Mutating a nanobody against an Aphanomyces protein-disulfide reductase

The target was a protein-disulfide reductase from Aphanomyces, possibly a single domain of it.

Target sequence: MWTELFGDQLLVHSTKQSSTVPTSTVLEGKVIVGLYFSAHWCTPCREFTPVLAAMYAKVVALHPEFEIVYISSDQSPGQFDATFDSMPFPALPYVNRDIKAELVASFNVPWVPFLVFVDAVGNVIERDGRRLFVSAKSVDTVWDSLSNPAMM

Starting nanobody, numbered sequentially: EVQLVESGGGLVQPGGSLRLSCAASGRTDGTILQGWYRQAPGKGRELVAGIYALDGRKGYADSVKGRFTISRDNAKNTLYLQMNSLRPEDTAVYYCAFLILDENPKKIRVIYYWGQGTLVTVSS

A model of the two together, with the target as the first chain:
């Protein structure tokens, strides 16, 4: 259940304003969700995020059951806003620092950038999403790896 | 900039039917999902039905399967929701939404475009 992971609301980009929307609205029908732990102060994150964004756009266009949620390790709401502005996907609202801490603990997140993929029941299907997205030559490579985790 | 305008809401008796329309204007290239959502008083907005733009595959919430049908007319850039066998629990504001991947050269975004909503009341 996605609300057990992310709480009741996620932040999305919208034309009227960036706004919180129920988690169920954002993640209904998603079968593979990535948790992307990142921050503006993190130089490797600033290098990886554009790579992730470009491939994310290709994957989500072909596989709408795919999503990524940004989990911020930024040190202020202003840094969070700047970081989120550079990303195409939803985010855990910055105010939800308790949920962020629970996610870090639950997935044993060691540093940033960290990208972990889970299925709809919460099982980890890929723990090293950064390596997957950096090394992948195509959308098909990424999707096949995530949808056929027995190859791990 | 995409604008969505819903119409077709109203008061209807249980067992009745309504057809909602959502007229889209502006740039809709890059659309991932076209959908109908609803929000009952005091509750969160929920997905009712959606069409994936890539292959036209449709999805429905369990509570409306067999009663509601989503469709689109690409020539008119209009999304429809045919609602049959309406029940009091279907009472809500219904929103049309397009999820659009905007690959602006400076920023890549998935943007939620929402209509203003149209009220459906199912009551005797």
């Amino acid at each position: 259940m996605w609300t057990e992971l992310f709480g009741d609301q996620l932040l999305v980009h919208s034309t009227k304003q960036s706004s919180t929307v129920p988690t169920s609205t954002v993640l209904e029908g998603k079968v593979i969700v990535g948790l992307y732990f990142s921050a503006h102060w993190c130089t490797p994150c600033r290098e990886f995020t554009p790579v992730l964004a470009a491939m994310y756009a290709k994957v989500v266009a072909l596989h709408p059951e795919f999503e990524i949620v940004y989990i911020s390790s930024d040190q202020s709401p202003g840094q969070f806003d700047a970081t989120f502005d550079s990303m195409p996907f939803p985010a855990l609202p910055y105010v939800n620092r308790d949920i962020k801490a629970e996610l870090v603990a639950s997935f044993n997140v060691p540093w940033v950038p960290f990208l972990v993929f889970v299925d709809a029941v919460g099982n980890v299907i890929e723990r090293d999403g950064r390596r997957l997205f950096v090394s992948a030559k195509s959308v098909d490579t990424v999707w096949d790896s995530l949808s056929n985790p027995a190859m791990m | 900039e995409v604008q969505l305008v819903e119409s077709g809401g109203g008061l209807v008796q249980p067992g009745g039917s309504l057809r909602l329309s959502c007229a889209a204007s502006g740039r809709t290239d890059g659309t991932i999902l076209q959908g109908w959502y609803r929000q009952a008083p005091g509750k969160g907005r929920e997905l009712v039905a959606g069409i994936y733009a890539l292959d036209g595959r449709k999805g429905y919430a369990d509570s409306v399967k067999g009663r509601f049908t989503i469709s689109r007319d690409n020539a008119k850039n209009t999304l429809y929701l045919q609602m049959n066998s309406l029940r009091p629990e279907d009472t809500a504001v219904y929103y049309c939404a397009f999820l659009i991947l905007d690959e602006n050269p400076k920023k890549i975004r998935v943007i939620y475009y929402w209509g203003q909503g149209t009220l459906v009341t199912v009551s005797s």

Every structure and outcome here was computed, and none was measured.

The first trial made L101W and R109V in the binder's CDR3. L101 had rested on the target's A57, while R109 had hydrogen bonded to its H13 and formed a salt bridge with its D85. The variant was far inferior to the start by the score, and the model could not place it reliably. Valine cannot form that bridge and tryptophan may have crowded A57, so either could have been responsible.

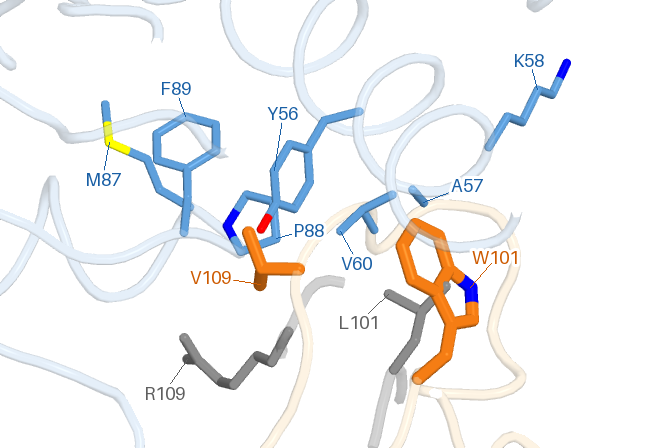
R109V and L101W, overlaid on the earlier pose near target Y56, A57 and P88, with old side chains gray, new ones orange and target residues blue. These views use one predicted model apiece and draw its polar contacts as dashes; a bond that most other predictions lack is treated as absent in the text.

Trial 2 combined Y52R in CDR2 with R109K and I111T. Y52 had touched the target's P64, R109 its H13 and D85, and I111 its S14. By the model, this variant was far more likely to bind, and all three mutations entered the running best. R52 stayed on P64 and replaced binder R57 in a salt bridge with target E65. K109 kept the D85 bridge, T111 touched both H13 and S14, and binder W114 gained a hydrogen bond to S14. A small polar threonine plausibly suited these polar neighbors, though no mutation could be credited alone.

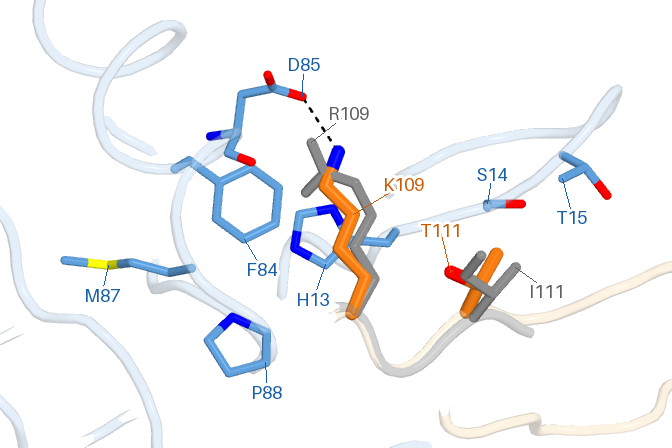
R109K and I111T beside target H13, S14 and D85.

Trial 3 paired L101I with Y113P, changing residues that lay against the target's A57 and T15, respectively. The score rated it far inferior, and no dependable pose emerged. Proline lacks an amide hydrogen and restricts the backbone, so it may have distorted this end of CDR3, but isoleucine could also have contributed.

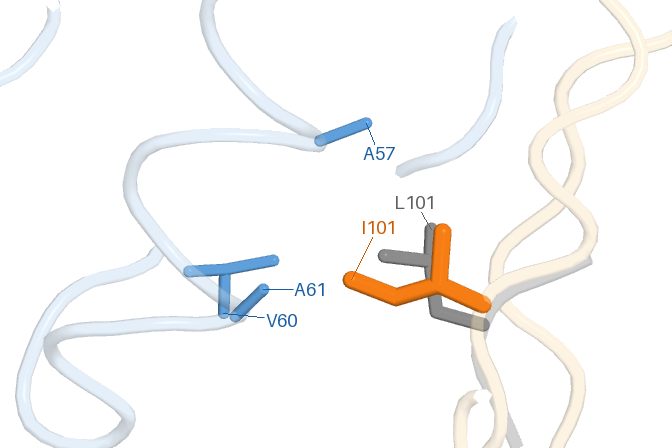
L101I near target A57, V60 and A61.

Trial 4 made only T111L, where threonine had contacted the target's H13 and S14. This was inferior to the running best by the score. Leucine touched the same pair, but contacts shifted elsewhere, with binder I108 leaving target A53. The larger, nonpolar side chain perhaps fitted this polar spot less well.

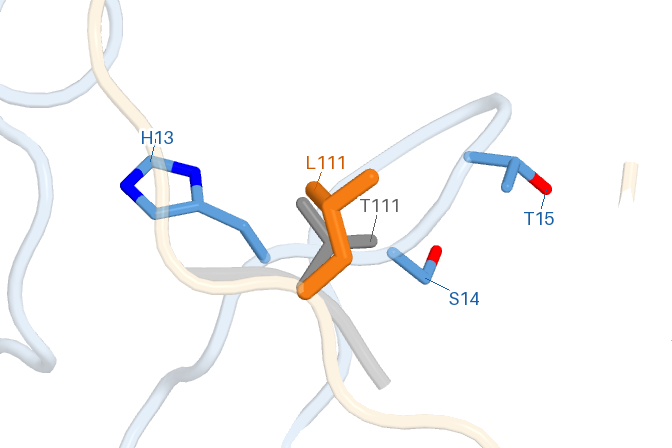
T111L beside target H13, S14 and T15.

Trial 5 brought together E103L, T111D and Y113K. E103 had touched the target's A57, T111 its H13 and S14, and Y113 its T15. The model judged binding far less likely and gave no trustworthy arrangement. New charges close to the interface may have been costly to shield from water, although the three effects could not be separated.

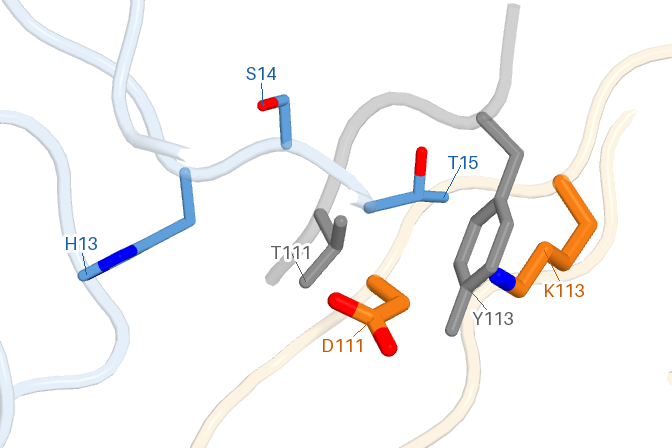
T111D and Y113K near target H13, S14 and T15.

Trial 6 made L54I in CDR2, where leucine had leaned on the target's L62. It proved superior by the score and became the running best. Isoleucine contacted target P64 instead, while binder E103 lost touch with A57. The two side chains are alike in size and hydrophobicity, so the gain probably came from shape.

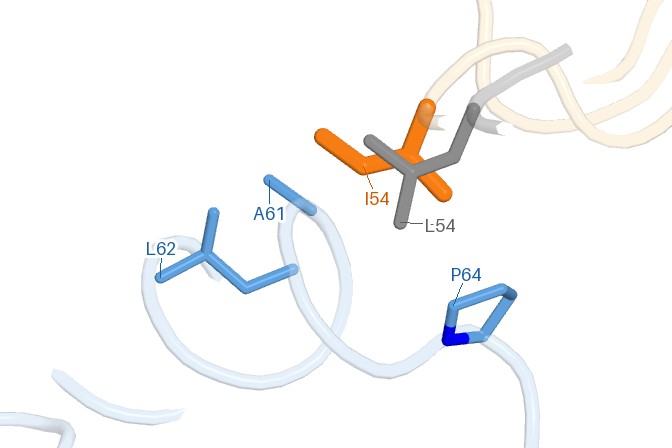
L54I beside target L62 and P64.

Trial 7 joined I108L to Y112M. I108 had packed against the target's A53 and P88. Y112 had touched its V12 and S14, and made backbone-to-backbone hydrogen bonds with H13 and T15. The result was far less likely to bind, by the model, and its position was uncertain. Both replacements were hydrophobic, which suggested that shape mattered at one or both sites.

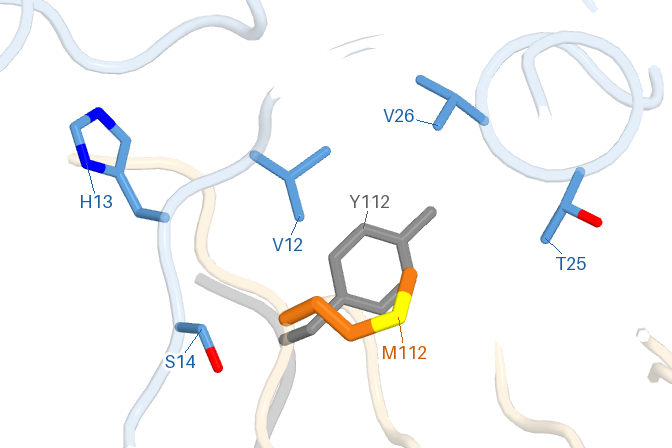
Y112M near target V12, H13 and V26.

Trial 8 made I32L in CDR1, along with L101P and Y113R. The old residues had met the target's V60, A57 and T15, in that order. By the score the combination was far inferior, with no credible pose to inspect. Proline at the base of CDR3 could have bent the loop, but that remained a guess.

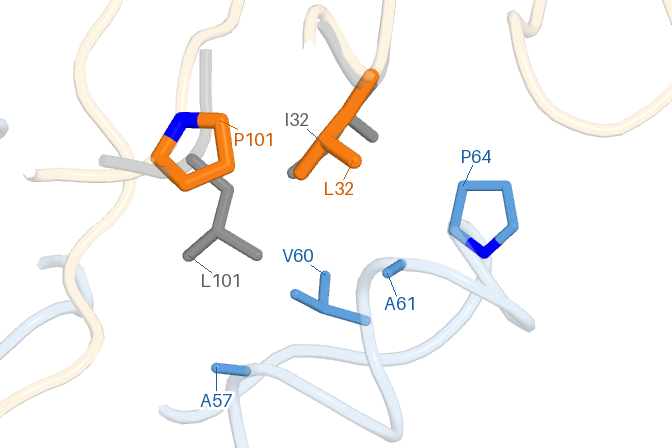
I32L and L101P, overlaid on the earlier pose near target A57, V60 and P64.

Trial 9 made Y113A, removing the ring that had rested on the target's T15. The score was essentially unchanged, and tyrosine was retained. Alanine only grazed T15, while binder I108 added a contact with target A54. The ring was apparently dispensable.

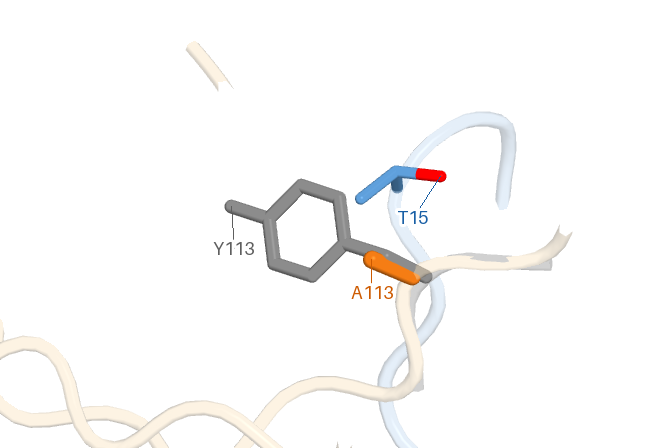
Y113A beside target T15.

Trial 10 made the neighboring mutation Y112A, shortening the residue that touched the target's V12 and S14 and paired with its backbone at H13 and T15. This variant was far less likely to bind, by the model, which could not settle on a placement. Alanine can make the same backbone hydrogen bonds, so the loss pointed to the tyrosine side chain, which may have held the paired segments in place.

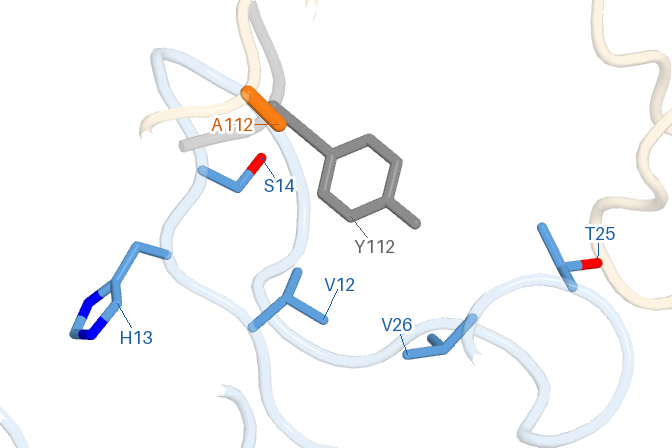
Y112A, overlaid on the earlier pose near target V12, H13 and V26.

Trial 11 combined V110I, Y112Q and Y113D. V110 had packed on the target's Y56 and hydrogen bonded to P88 through the backbone, Y112 had lain along V12 to T15, and Y113 had touched T15. The score found this far inferior, and the pose was unreliable. Given the Y112A result, losing that ring might have been enough, leaving the other mutations hard to judge.

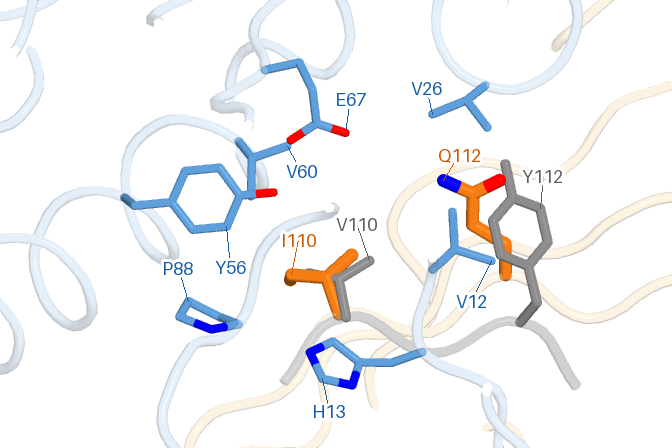
Y112Q and V110I near target V12, H13, Y56 and P88.

Trial 12 made K109L and Y113D. K109 had touched the target's H13 and held D85 by a salt bridge and a hydrogen bond to its backbone, while Y113 had met T15. Binding became far less likely, by the model. L109 kept only the H13 contact. D113 formed hydrogen bonds to target S14 and T15, but binder Y112 lost its backbone bond to T15 and W114 its bond to S14. Losing the charge opposite D85 was a plausible cause, though the aspartate may have shared the blame.

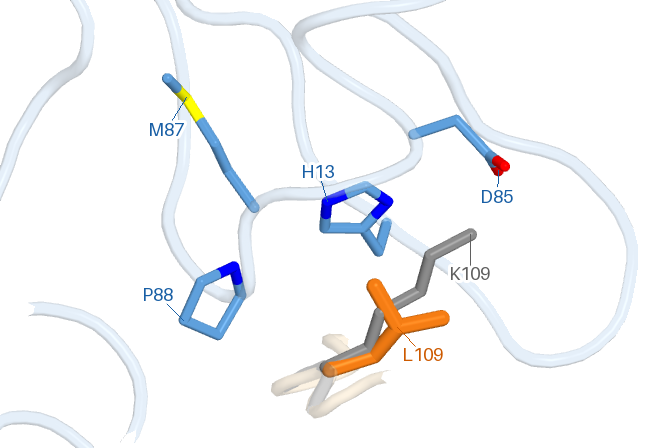
K109L beside target H13 and D85.

Trial 13 paired I32L with Y113F, at residues touching the target's V60 and T15, respectively. The pair was superior by the score and joined the running best. Both kept their partners, while binder I108 gained target A54 and K109 packed less against D85. These small shifts did not clearly explain the gain or reveal which mutation supplied it.

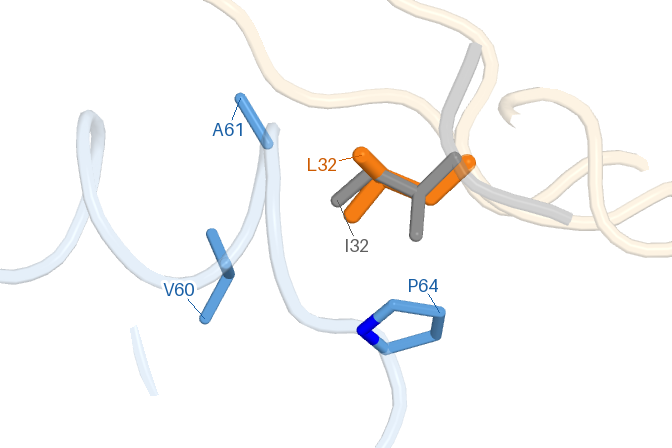
I32L near target V60, A61 and P64.

Trial 14 made F113P alone, replacing the ring against the target's T15. The model rated it far less likely to bind and offered no convincing pose. Since alanine had been tolerated here, the likely problem was proline's constraint on the backbone right beside Y112.

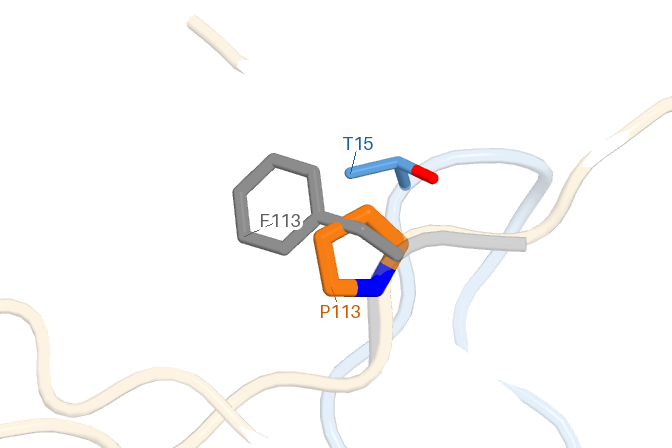
F113P, overlaid on the earlier pose beside target T15.

Trial 15 made I108F, T111D and Y112V. I108 had contacted the target's A53, A54 and P88, T111 its H13 and S14, and Y112 its V12 and nearby backbone. This set was far inferior by the score and could not be positioned with confidence. The missing tyrosine was again a suspect, as were added bulk at 108 and charge at 111.

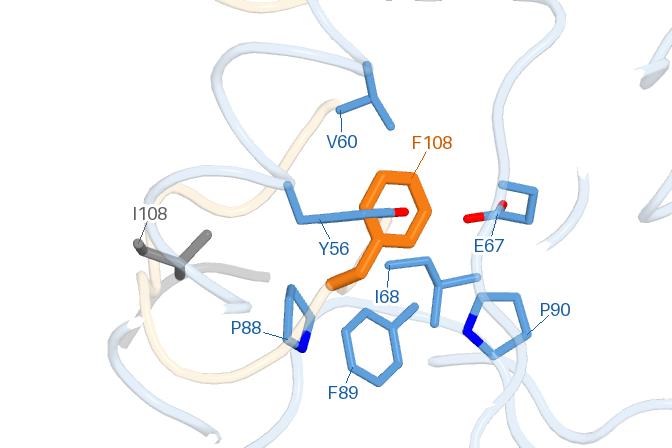
I108F, overlaid on the earlier pose near target Y56, P88 and F89.

Trial 16 made I54F, where isoleucine by then touched both L62 and P64 of the target. The variant was less likely to bind than the running best, by the model. Phenylalanine kept both contacts, so they did not explain the decline. A flat ring may have matched this patch less well than a compact branched chain.

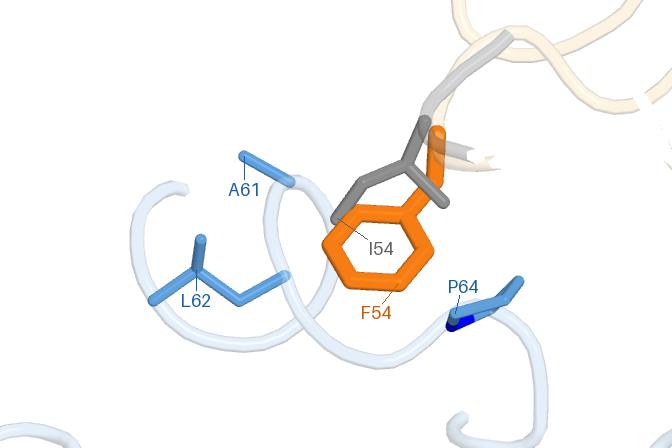
I54F beside target L62 and P64.

Trial 17 combined I54R with Y112N, changing the residue on the target's L62 and P64 and the one on its V12. By the score it was far inferior, and its placement was doubtful. Arginine brought charge to a nonpolar patch and asparagine removed the tyrosine ring, either of which might have sufficed.

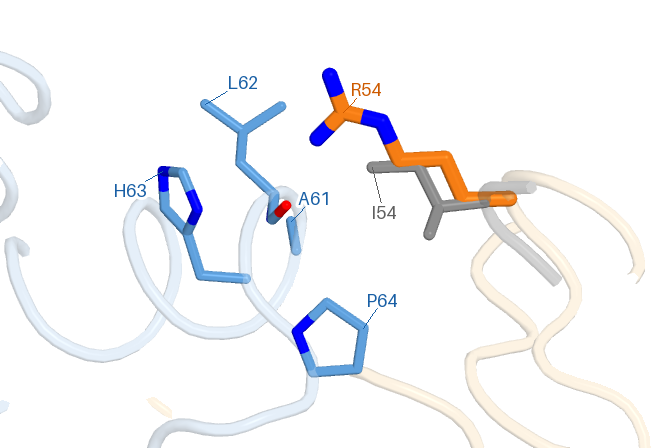
I54R, overlaid on the earlier pose near target L62, H63 and P64.

The overall best came from trial 13 and carried I32L, Y52R, L54I, R109K, I111T and Y113F. It was far superior to the start by the score, and its interface was predicted with confidence.

Final sequence: EVQLVESGGGLVQPGGSLRLSCAASGRTDGTLLQGWYRQAPGKGRELVAGIRAIDGRKGYADSVKGRFTISRDNAKNTLYLQMNSLRPEDTAVYYCAFLILDENPKKIKVTYFWGQGTLVTVSS

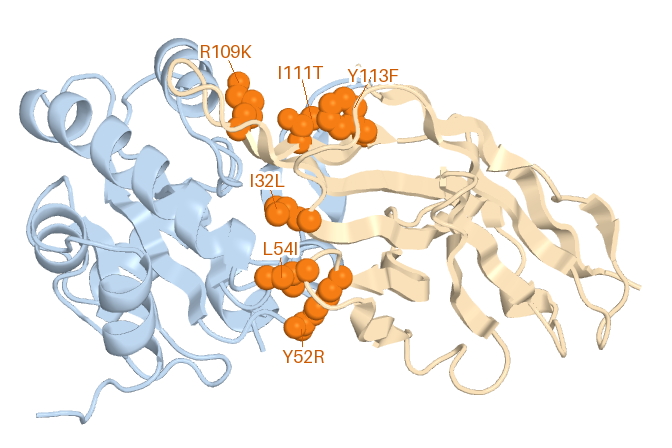
The final complex, with the target pale blue, the binder pale orange and side chains that differ from the start as orange spheres.

The predictions favored a binder whose CDR3 ran along the target's V12 to T15, pairing backbone to backbone through Y112. Every variant lacking that tyrosine fared far worse. They preferred small, polar threonine to leucine at 111, and the best designs kept positive charges at binder positions 107 and 109 opposite target D85. Position 113 accepted tyrosine, phenylalanine or alanine.

Elsewhere, the favored design placed binder L32, L101, I108 and V110 against the target's largely nonpolar surface of A53, Y56, A57, V60 and P88, although these were never changed singly. Isoleucine was the best residue tried at 54, facing target L62 and P64 alongside binder R52, while framework residues Y37, R45 and L47 met target T25 and E28. The predictions argued against replacing Y112, proline at 113 and phenylalanine at 54. Less certainly, because other mutations came with them, they also disfavored an uncharged residue at 109, aspartate at 111 and charged residues at 113.